# Tuning a minibinder against an ABC transporter ATP-binding protein

The binder covers a surface of loops, helices and a strand, where exposed hydrophobic side chains lie beside polar and charged groups. This surface belongs to the ATP-binding protein of an amino acid ABC transporter from Lactobacillaceae. All structures and binding effects here come from computation, not experiment.

Target sequence: MLKINEIKKSFGKKAVLKGISAKFPQGKTTVIVGPSGSGKTTLLRSLDMLVTPDSGTLDFDDLHLDFAKPISNKENKELRDKTSMVFQNWNLFPNLTILKNITASPIFVHHVAKEQAETNAHNLLKEVGLDEYADAYPDELSGGQQQRISICRALAVKPEYILLDEPTSALDPESEMMILKMLERLAKEGQSMIMVTHNMQFAKDAADKILFVENGEVEFDGAKDAFFSQSSIRVKEFLQGISLK

Starting binder, 64 residues in three helices: MRFRRFTEESVEQFYRALRIFARESGDPDLFAEVINIYREYRKNGTDPDEFGRRLSRIFEKFLE

The predicted pose of the binder on its target:
């Protein structure tokens, strides 16, 4: 299980994370919510050290990281091998086929046999209805199709946790619905997921846990039903503000 | 890899994909090299095709 304690991060004089502690249950979907500038994206990116915290600790099973100390290359790789990230923009290699985009990290980073990596990639593509595009290049596909491919890429390394940073915010409503249904299916299959999104309907429908972050601090940490029915003044104000949008 | 001339748009996409790949590799020197080459490109106004070919050579090193 992934856990953090007192994670702090500043950029220059701006304190963005002010001591965040949280647990991210395995086999569950945690949705991080909060207003713009709350620190939720910085928090998500801290979980795989895309952003390195200034201080605090991270525990992942037997792995313990203390960010007040230098982190070794071995420790960094151990954390990154357990996670994969999906970004708002799909970031596929434009000069590689869809199949090669999915197989690159399995083959060249994790040393999976080419034939096994390709078999797994074809299976992932079939699950998202895109196996017919295995030999195509990204510019032949829509943004929604490319985002489904980026999720296949993230799954291909068989991560313990998938970290999703606004995975549908750049998509039209139909493409967004397809991605959200894919994510709901992954959740039912027991994939651990941590997602930053502004889509409160998805959080309501698919989250197990909500982590509400504001001004670099945790304002709520609990089950989704408690978040959406909770009477805390700050949660009510947040939900009332987004209901007007 | 498909032989194509890199445009400003396609080289940015290639860079972002390579940044993900380099970070996944767990090699901090490779990751730093990719970041530094990109910073040079943005600072110096280098031809996108020249920059993209330079990044491609870094990536092809892992394909061997």
């Amino acid at each position: 299980m992934l856990k953090i304690n007192e994670i702090k991060k500043s950029f220059g004089k701006k304190a963005v994370l002010k001591g965040i502690s949280a647990k991210f249950p395995q086999g569950k979907t945690t949705v991080i919510v909060g207003p713009s500038g709350s620190g939720k994206t910085t928090l998500l990116r801290s979980l795989d050290m895309l952003v390195t915290p200034d201080s605090g600790t991270l525990d992942f099973d037997d792995l313990h990281l203390d960010f007040a100390k230098p982190i070794s290359n071995k420790e960094n790789k151990e954390l990154r091998d357990k996670t994969s990230m999906v970004f708002q923009n799909w970031n596929l290699f434009p000069n590689l086929t869809i199949l090669k985009n999915i197989t690159a990290s399995p083959i060249f980073v994790h040393h999976v046999a080419k034939e096994q990596a390709e078999t797994n990639a074809h299976n992932l593509l079939k699950e998202v209805g895109l196996d017919e595009y295995a030999d195509a290049y990204p510019d032949e596909l829509s943004g929604g199709q490319q985002q489904r491919i980026s999720i296949c890429r993230a799954l291909a390394v068989k991560p313990e946790y998938i970290l999703l940073d606004e995975p549908t915010s750049a998509l039209d409503p139909e493409s967004e619905m397809m991605i959200l249904k894919m994510l709901e299916r992954l959740a039912k299959e027991g994939q651990s997921m941590i997602m930053v999104t502004h889509n409160m309907q998805f959080a309501k429908d698919a989250a197990d846990k909500i982590l509400f972050v504001e001004n670099g601090e945790v304002e709520f940490d609990g089950a989704k039903d408690a978040f959406f029915s909770q009477s805390s003044i700050r949660v009510k104000e947040f939900l009332q503000g987004i209901s007007l949008k | 890899m498909r032989f194509r001339r890199f445009t400003e748009e396609s080289v940015e996409q290639f860079y972002r994909a390579l940044r993900i790949f380099a970070r996944e590799s767990g090699d901090p020197d490779l990751f730093a090299e990719v970041i530094n080459i990109y910073r040079e490109y943005r600072k110096n106004g280098t031809d996108p095709d020249e920059f993209g070919r330079r990044l491609s050579r870094i990536f092809e090193k892992f394909l061997e």

Each step mutates the binder and is compared with the working design, the best version so far.

## 1. What do Arg2Trp and Phe14Trp do?

Arg2, in the binder's opening loop, forms a salt bridge with target Asp139, touches Tyr137 and shares a backbone hydrogen bond with Asn95. Phe14, in helix 1, rests on target Phe93, Pro94 and Asn95.

Result: Predicted affinity falls, and both are dropped. The model cannot place the binder reliably, so lost charge and excess bulk are only possible explanations.

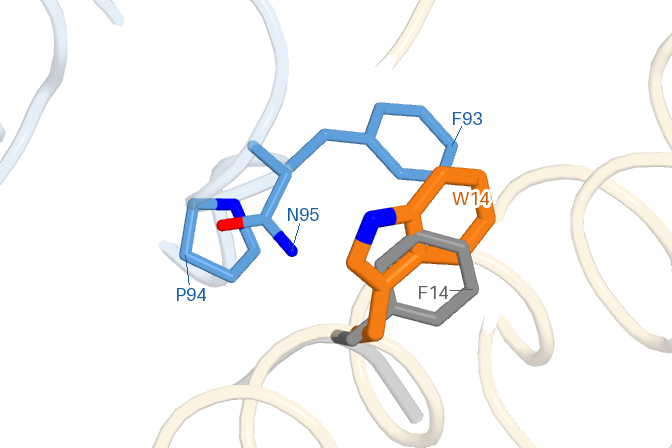
Phe14Trp beside target Phe93, Pro94 and Asn95, with the old side chain gray, the new one orange and target residues blue. Here and below, any dashes link polar atoms that lie close in one sampled model; the description keeps to bonds found in a majority of the models.

## 2. How do Arg23His and Leu63Met fare?

Arg23, in helix 1, hydrogen-bonds to the target's Met49 backbone and lies against Leu50 and the like-charged Arg80. Leu63, in helix 3, touches target Phe108.

Result: Predicted affinity increases, and both enter the working design. His23 hydrogen-bonds to target Asp48 and Arg80, while Met63 keeps the Phe108 contact. A mostly neutral histidine may relieve charge repulsion, though the pair's effects cannot be separated.

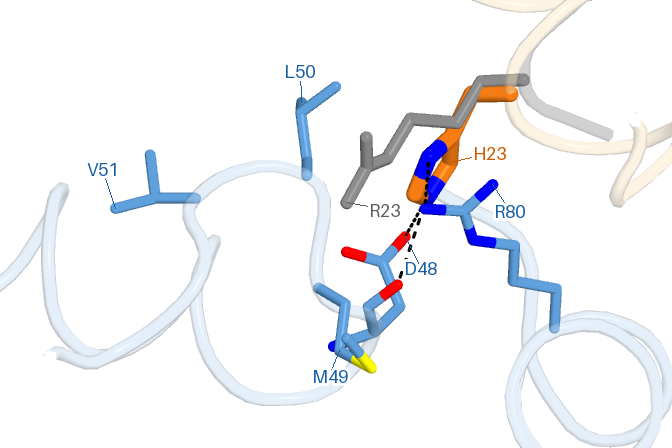
Arg23His with target Asp48, Met49, Leu50 and Arg80.

## 3. What happens with Ile20Gln?

Ile20, in helix 1, sits against target Phe87 and Asn91.

Result: This single mutation is predicted to be beneficial and is kept. Gln20 still meets Phe87 and adds hydrogen bonds to target Asn91, Arg153 and the Met85 backbone. Its amide probably satisfies polar groups that isoleucine can only cover.

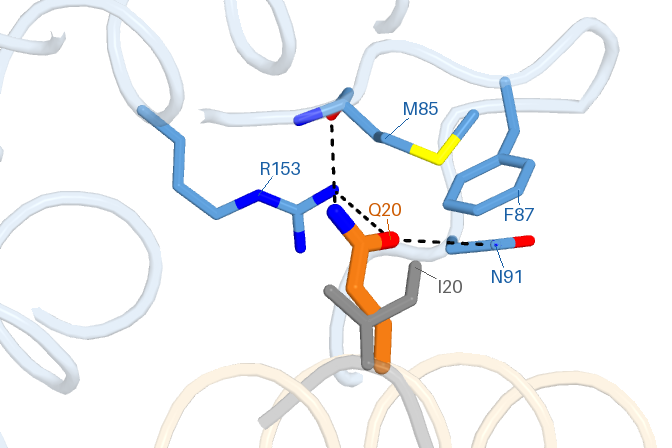
Ile20Gln among target Met85, Phe87, Asn91 and Arg153.

## 4. What follows from Ala17Asn and Phe59Leu?

Ala17, in helix 1, nestles against target Leu92 and Phe93. Phe59, in helix 3, covers target Phe93 and Leu96.

Result: The predicted loss is large, and neither stays. Asn17 hydrogen-bonds to target Arg153 and the Asn91 backbone but leaves Leu92, while Leu59 keeps its partners. Contacts shift elsewhere too, suggesting that a larger residue at 17, a smaller one at 59, or both, unsettle the fit.

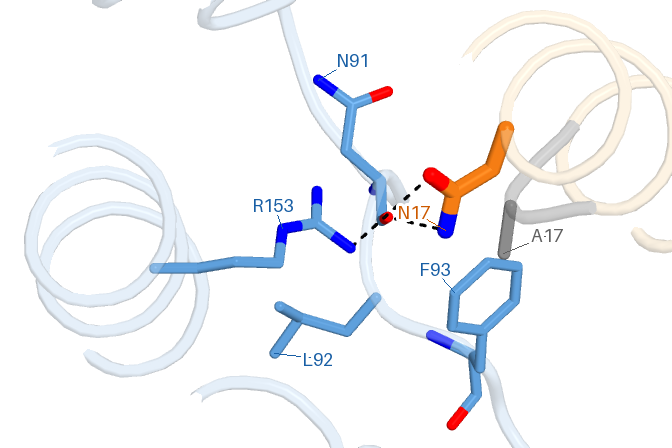
Ala17Asn near target Asn91, Leu92, Phe93 and Arg153.

## 5. What about Ser10Thr and Phe62Leu?

Ser10, in helix 1, only grazes target Pro94. Phe62, in helix 3, leans on target Phe108 and Val109.

Result: Predicted affinity rises, and both are carried forward. Thr10 and Leu62 make little contact, so direct interactions do not explain the gain. The binder may settle differently, since its Phe3 now reaches target Pro94 and Asn95, and its Met63 reaches target Ala104.

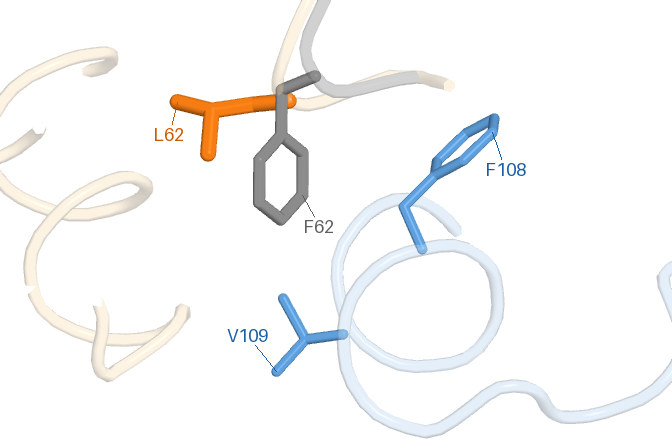
Phe62Leu next to target Phe108 and Val109.

## 6. How do Phe14Tyr and Phe59Leu compare?

The binder's Phe14 spans target Phe93, Pro94 and Asn95, and its Phe59 meets target Phe93 and Leu96.

Result: The pair is predicted to be deleterious and is discarded. Tyr14 keeps the same neighbors, but Leu59 loses target Leu96, and binder Met63 loses target Ala104. Thinner hydrophobic packing is a plausible cause, although the added hydroxyl could also contribute.

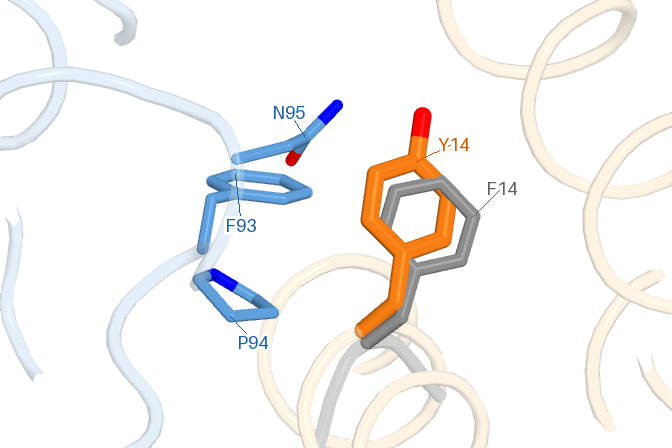
Phe14Tyr against target Phe93, Pro94 and Asn95.

## 7. What is the effect of Met1Trp and Asn44Gly?

Met1, at the binder's tip, touches target Asn95. Asn44, in helix 2, has no lasting contact with the target.

Result: The pair is predicted to be neutral, so the working design stands. Trp1 also touches Asn95 and Gly44 stays clear of the target, leaving the interface much as before.

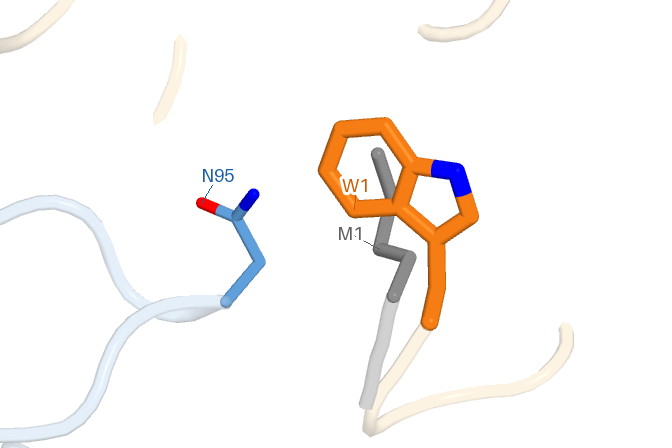
Met1Trp beside target Asn95.

## 8. What comes of His23Phe and Leu62Phe?

The binder's His23 hydrogen-bonds to target Asp48 and Arg80 and touches Leu50. Its Leu62 just brushes target Phe108.

Result: Predicted affinity decreases, and both are set aside. Phe23 fills the same site without side-chain hydrogen bonds, and Phe62 gains no real contact. Binder Phe21 and Glu24 both lose target Ser105. The cost may come from these combined changes and cannot be assigned to either mutation.

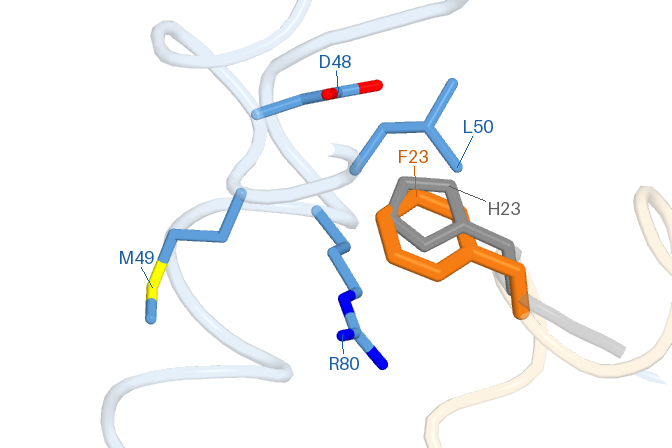
His23Phe with target Asp48, Met49, Leu50 and Arg80.

## 9. And His23Phe with Glu24Val?

The binder's His23 bonds to target Asp48 and Arg80, while neighboring Glu24 hydrogen-bonds to target Ser105.

Result: This pair is predicted to be tolerated, with no gain, and is not adopted. Phe23 lies against target Asp48, Met49, Leu50 and Arg80, and Val24 skims Arg80, Ser105 and Val109. Nonpolar contact may offset the missing hydrogen bonds, so Phe23 alone need not explain the loss in step 8.

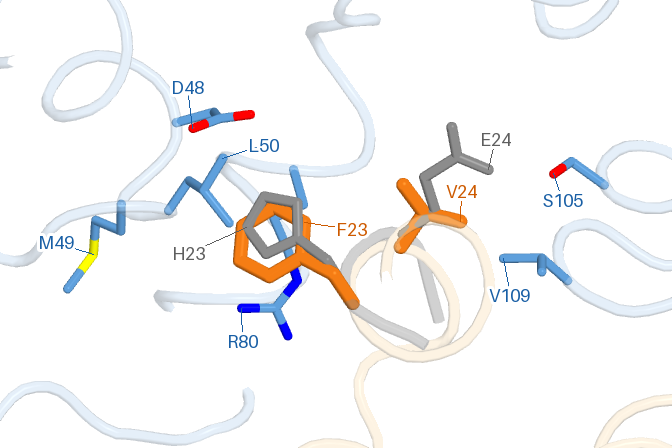
His23Phe and Glu24Val near target Asp48, Leu50, Arg80, Ser105 and Val109.

## 10. What do Arg2Phe, Phe14Val and Pro28Ala change?

Arg2 rests on target Tyr137, and Phe14 on target Phe93, Pro94 and Asn95. Pro28, in helix 2, touches target Asn73.

Result: Predicted affinity falls sharply, and all are dropped. Phe2 moves to target Asn95, Val14 retains only Pro94, and Ala28 has faint contact with Asn73 and Asn76. Uncovering target Phe93 is a likely cost, but any of the mutations could contribute.

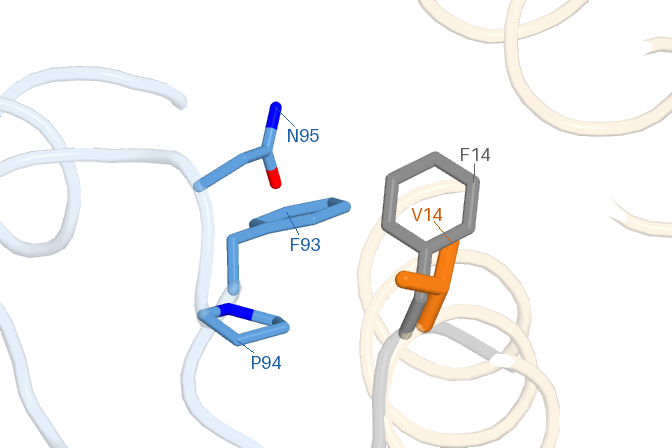
Phe14Val beside target Phe93, Pro94 and Asn95.

## 11. How do Pro28Asn and Phe59Ile perform?

The binder's Pro28 meets target Asn73, and its Phe59 bridges target Phe93 and Leu96.

Result: A predicted loss leaves the working design unchanged. Asn28 gains a hydrogen bond to Asn73, but Ile59 no longer reaches Leu96. Each variant with a smaller residue at 59 has scored poorly, which suggests that the ring matters, though none tests it alone.

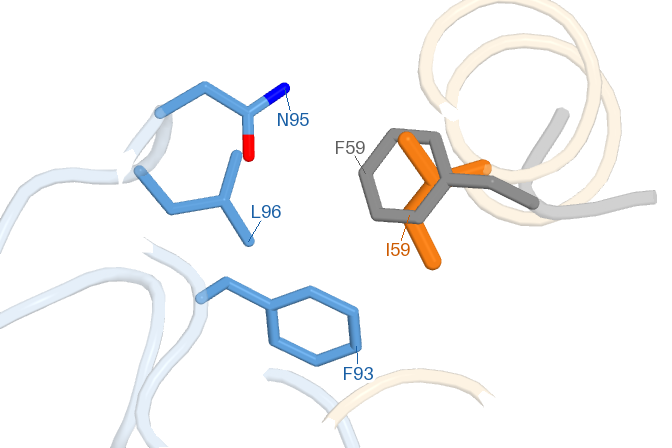
Phe59Ile near target Phe93, Asn95 and Leu96.

## 12. What do Met1Trp, Pro28Arg and Glu64Gln bring?

Met1 touches target Asn95 and Pro28 touches target Asn73. Glu64, the binder's last residue, lies at the fringe of target Phe108.

Result: The combination is predicted to be advantageous and joins the working design. Arg28 hydrogen-bonds to target Asn73 and the Ile71 backbone and lies along Asn76. Its long reach is the likeliest reason, since Trp1 and Gln64 add no new partners, but it is not tested alone.

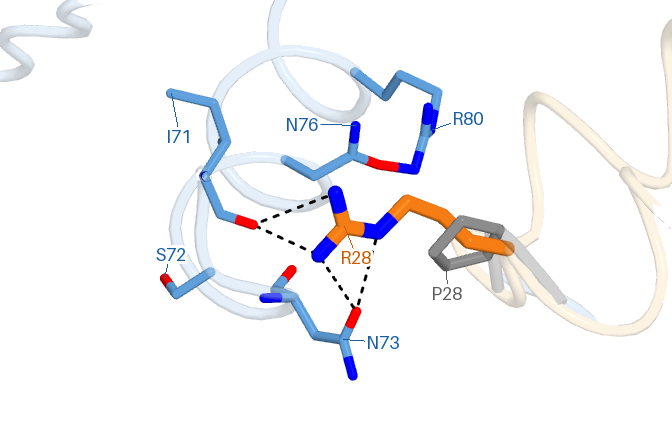
Pro28Arg with target Ile71, Asn73 and Asn76.

## 13. What happens with Glu9Arg, Arg19Lys and Glu33Gln?

Glu9, in helix 1, and Glu33, in helix 2, have no regular target partner. Arg19, in helix 1, grazes target Leu50.

Result: Predicted affinity is essentially unchanged, and none is kept. No new side chain holds a contact with the target, which probably explains why the altered charges matter so little.

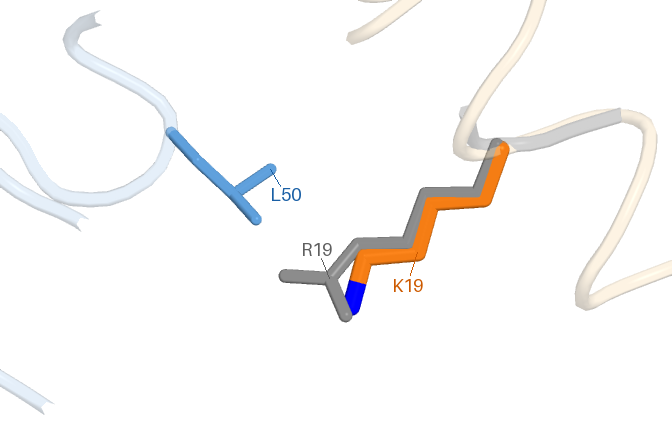
Arg19Lys near target Leu50.

## 14. How do Leu18Val and Phe21His play out?

Both sit in helix 1 and touch target Phe93. Phe21 also covers target Ala104, Ser105 and Val109.

Result: These mutations are predicted to be damaging and are rejected. Val18 scarcely reaches Phe93, while His21 gains a hydrogen bond to Ser105 but loses Val109. That bond seems a poor exchange for hydrophobic coverage of this patch.

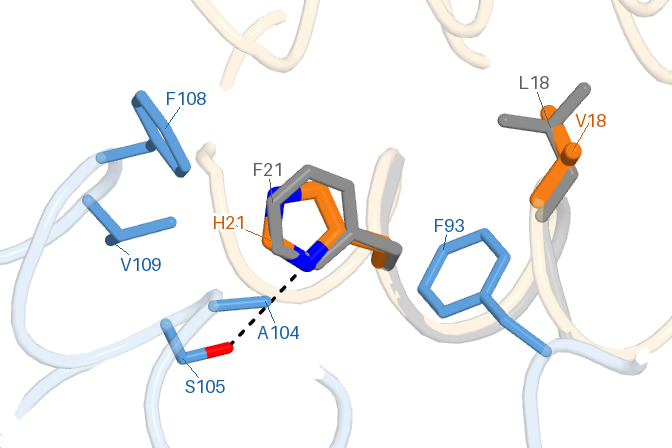
Phe21His and Leu18Val against target Phe93, Ala104, Ser105 and Val109.

## 15. What about Arg28Tyr and Met63Lys?

The binder's Arg28 hydrogen-bonds to target Ile71 and Asn73, and its Met63 rests on target Ala104 and Phe108.

Result: Predicted affinity decreases, so Arg28 and Met63 remain. Tyr28 loses the hydrogen bonds and hardly meets Asn73. Lys63 keeps Phe108 but loses Ala104, and brings a charge to a nonpolar surface. Either change could account for the loss.

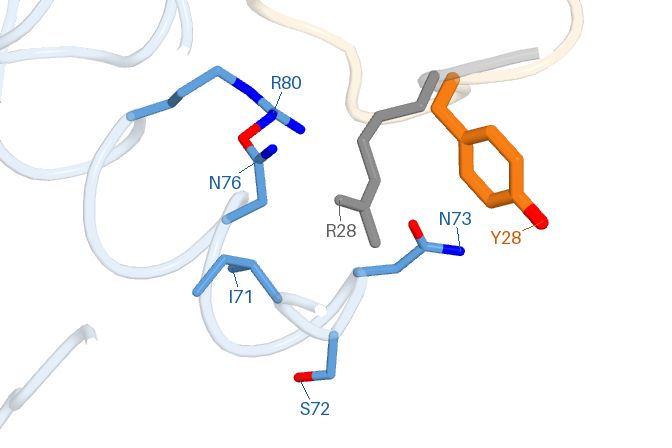
Arg28Tyr beside target Ile71, Asn73 and Asn76.

## 16. What follows from Arg16Tyr and Ala17Leu?

In helix 1, Arg16 lies against target Asn91, and Ala17 against target Leu92 and Phe93.

Result: The pair is predicted to be strongly deleterious and is discarded. Both new side chains reach target Trp90, and Leu17 also meets Asn91, but binder Gln13 and Phe14 lose target Pro94. Added bulk may disturb how the helix sits on this loop, consistent with step 4.

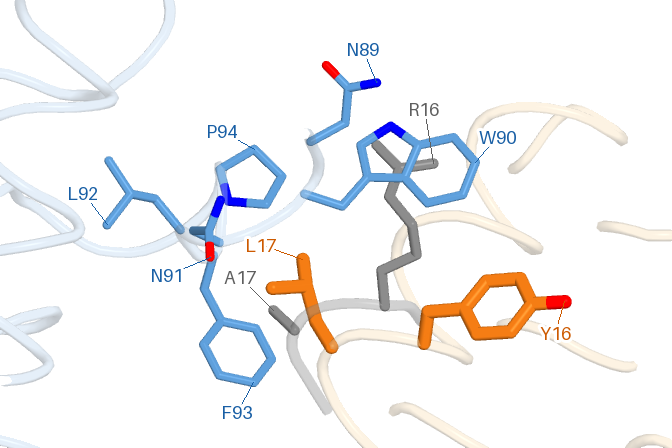
Ala17Leu and Arg16Tyr along the target loop from Asn89 to Pro94.

## 17. What do Arg2His, Phe21Tyr and Phe31Tyr do?

Arg2 now touches target Tyr137 and forms salt bridges with Asp139 and Glu140. Phe21 covers target Phe93, Ala104, Ser105 and Val109, and Phe31, in helix 2, meets target Leu50.

Result: Predicted affinity falls, and none is retained. His2 loses the salt bridges and Tyr31 loosens from Leu50. Tyr21 keeps its neighbors, but binder Glu24 loses its bond to target Ser105. Lost charge pairing and hydroxyls near nonpolar surfaces are both plausible causes.

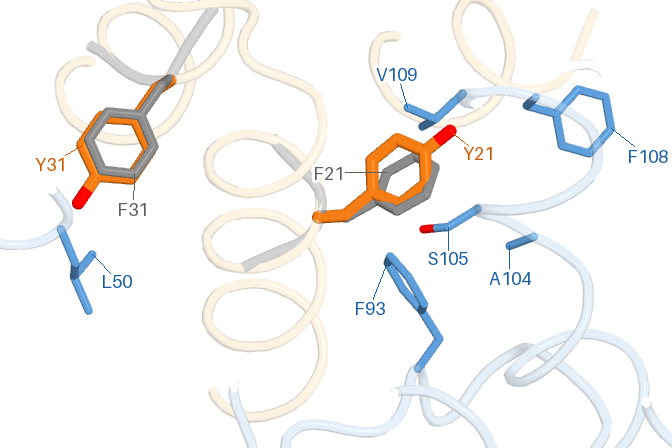
Phe21Tyr and Phe31Tyr near target Leu50, Phe93, Ala104, Ser105 and Val109.

## 18. How do Trp1Met and Gln20Tyr fare?

The binder's Trp1 touches target Asn95. Its Gln20 meets target Phe87 and hydrogen-bonds to Asn91, Arg153 and the Met85 backbone.

Result: There is no clear predicted gain or loss, and the working design stands. Met1 drifts from the target. Tyr20 keeps the backbone bond and stacks against Met85 and Phe87, perhaps compensating for the lost bonds to Asn91 and Arg153.

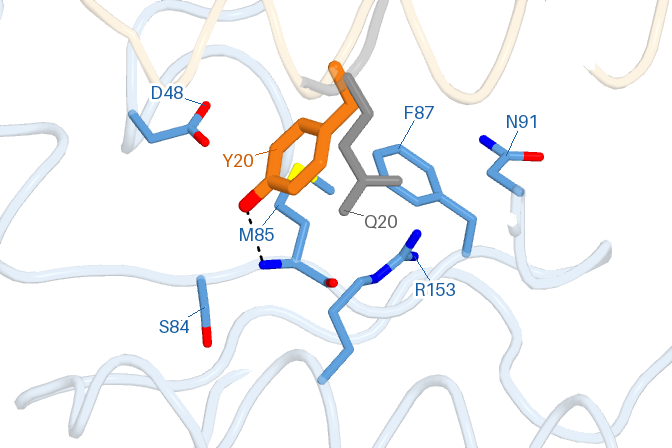
Gln20Tyr among target Met85, Phe87, Asn91 and Arg153.

## What does this target want from a binder?

The best design carries Met1Trp, Ser10Thr, Ile20Gln, Arg23His, Pro28Arg, Phe62Leu, Leu63Met and Glu64Gln. Its predicted affinity is far above that of the starting binder, and its interface is modelled with confidence.

Final binder: WRFRRFTEETVEQFYRALRQFAHESGDRDLFAEVINIYREYRKNGTDPDEFGRRLSRIFEKLMQ

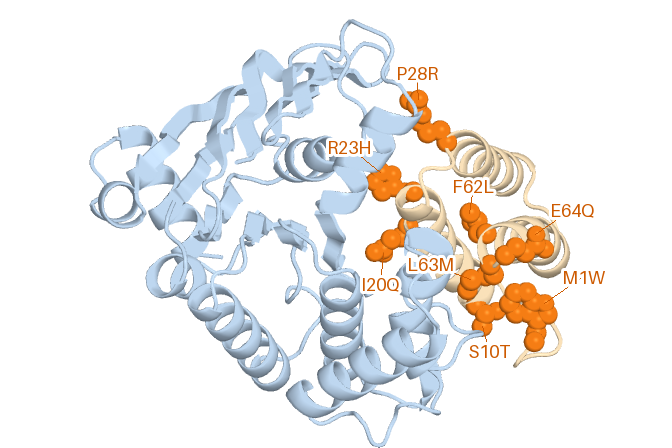
The final complex, with the target pale blue, the binder pale orange and side chains that differ from the start as orange spheres.

The predictions favor a hydrophobic center around target Phe93, covered by binder Phe14, Leu18, Phe21 and Phe59, with a small alanine at 17. Binder Met63 extends this cover to target Ala104 and Phe108.

Around that center, they favor side chains matched to the target's polar groups. Position 20 suits a residue that hydrogen-bonds to the target's Met85 backbone, with glutamine preferred and tyrosine apparently tolerated. Histidine at 23 suits target Asp48 and Arg80, though phenylalanine is tolerated alongside Val24. Arginine suits position 28, by target Ile71 and Asn73, and position 2, by target Asp139 and Glu140.

Most of these preferences are inferred from combined mutations. The predictions argue against enlarging position 17, shrinking the central hydrophobic residues or making them more polar, and removing the arginines at 2 and 28.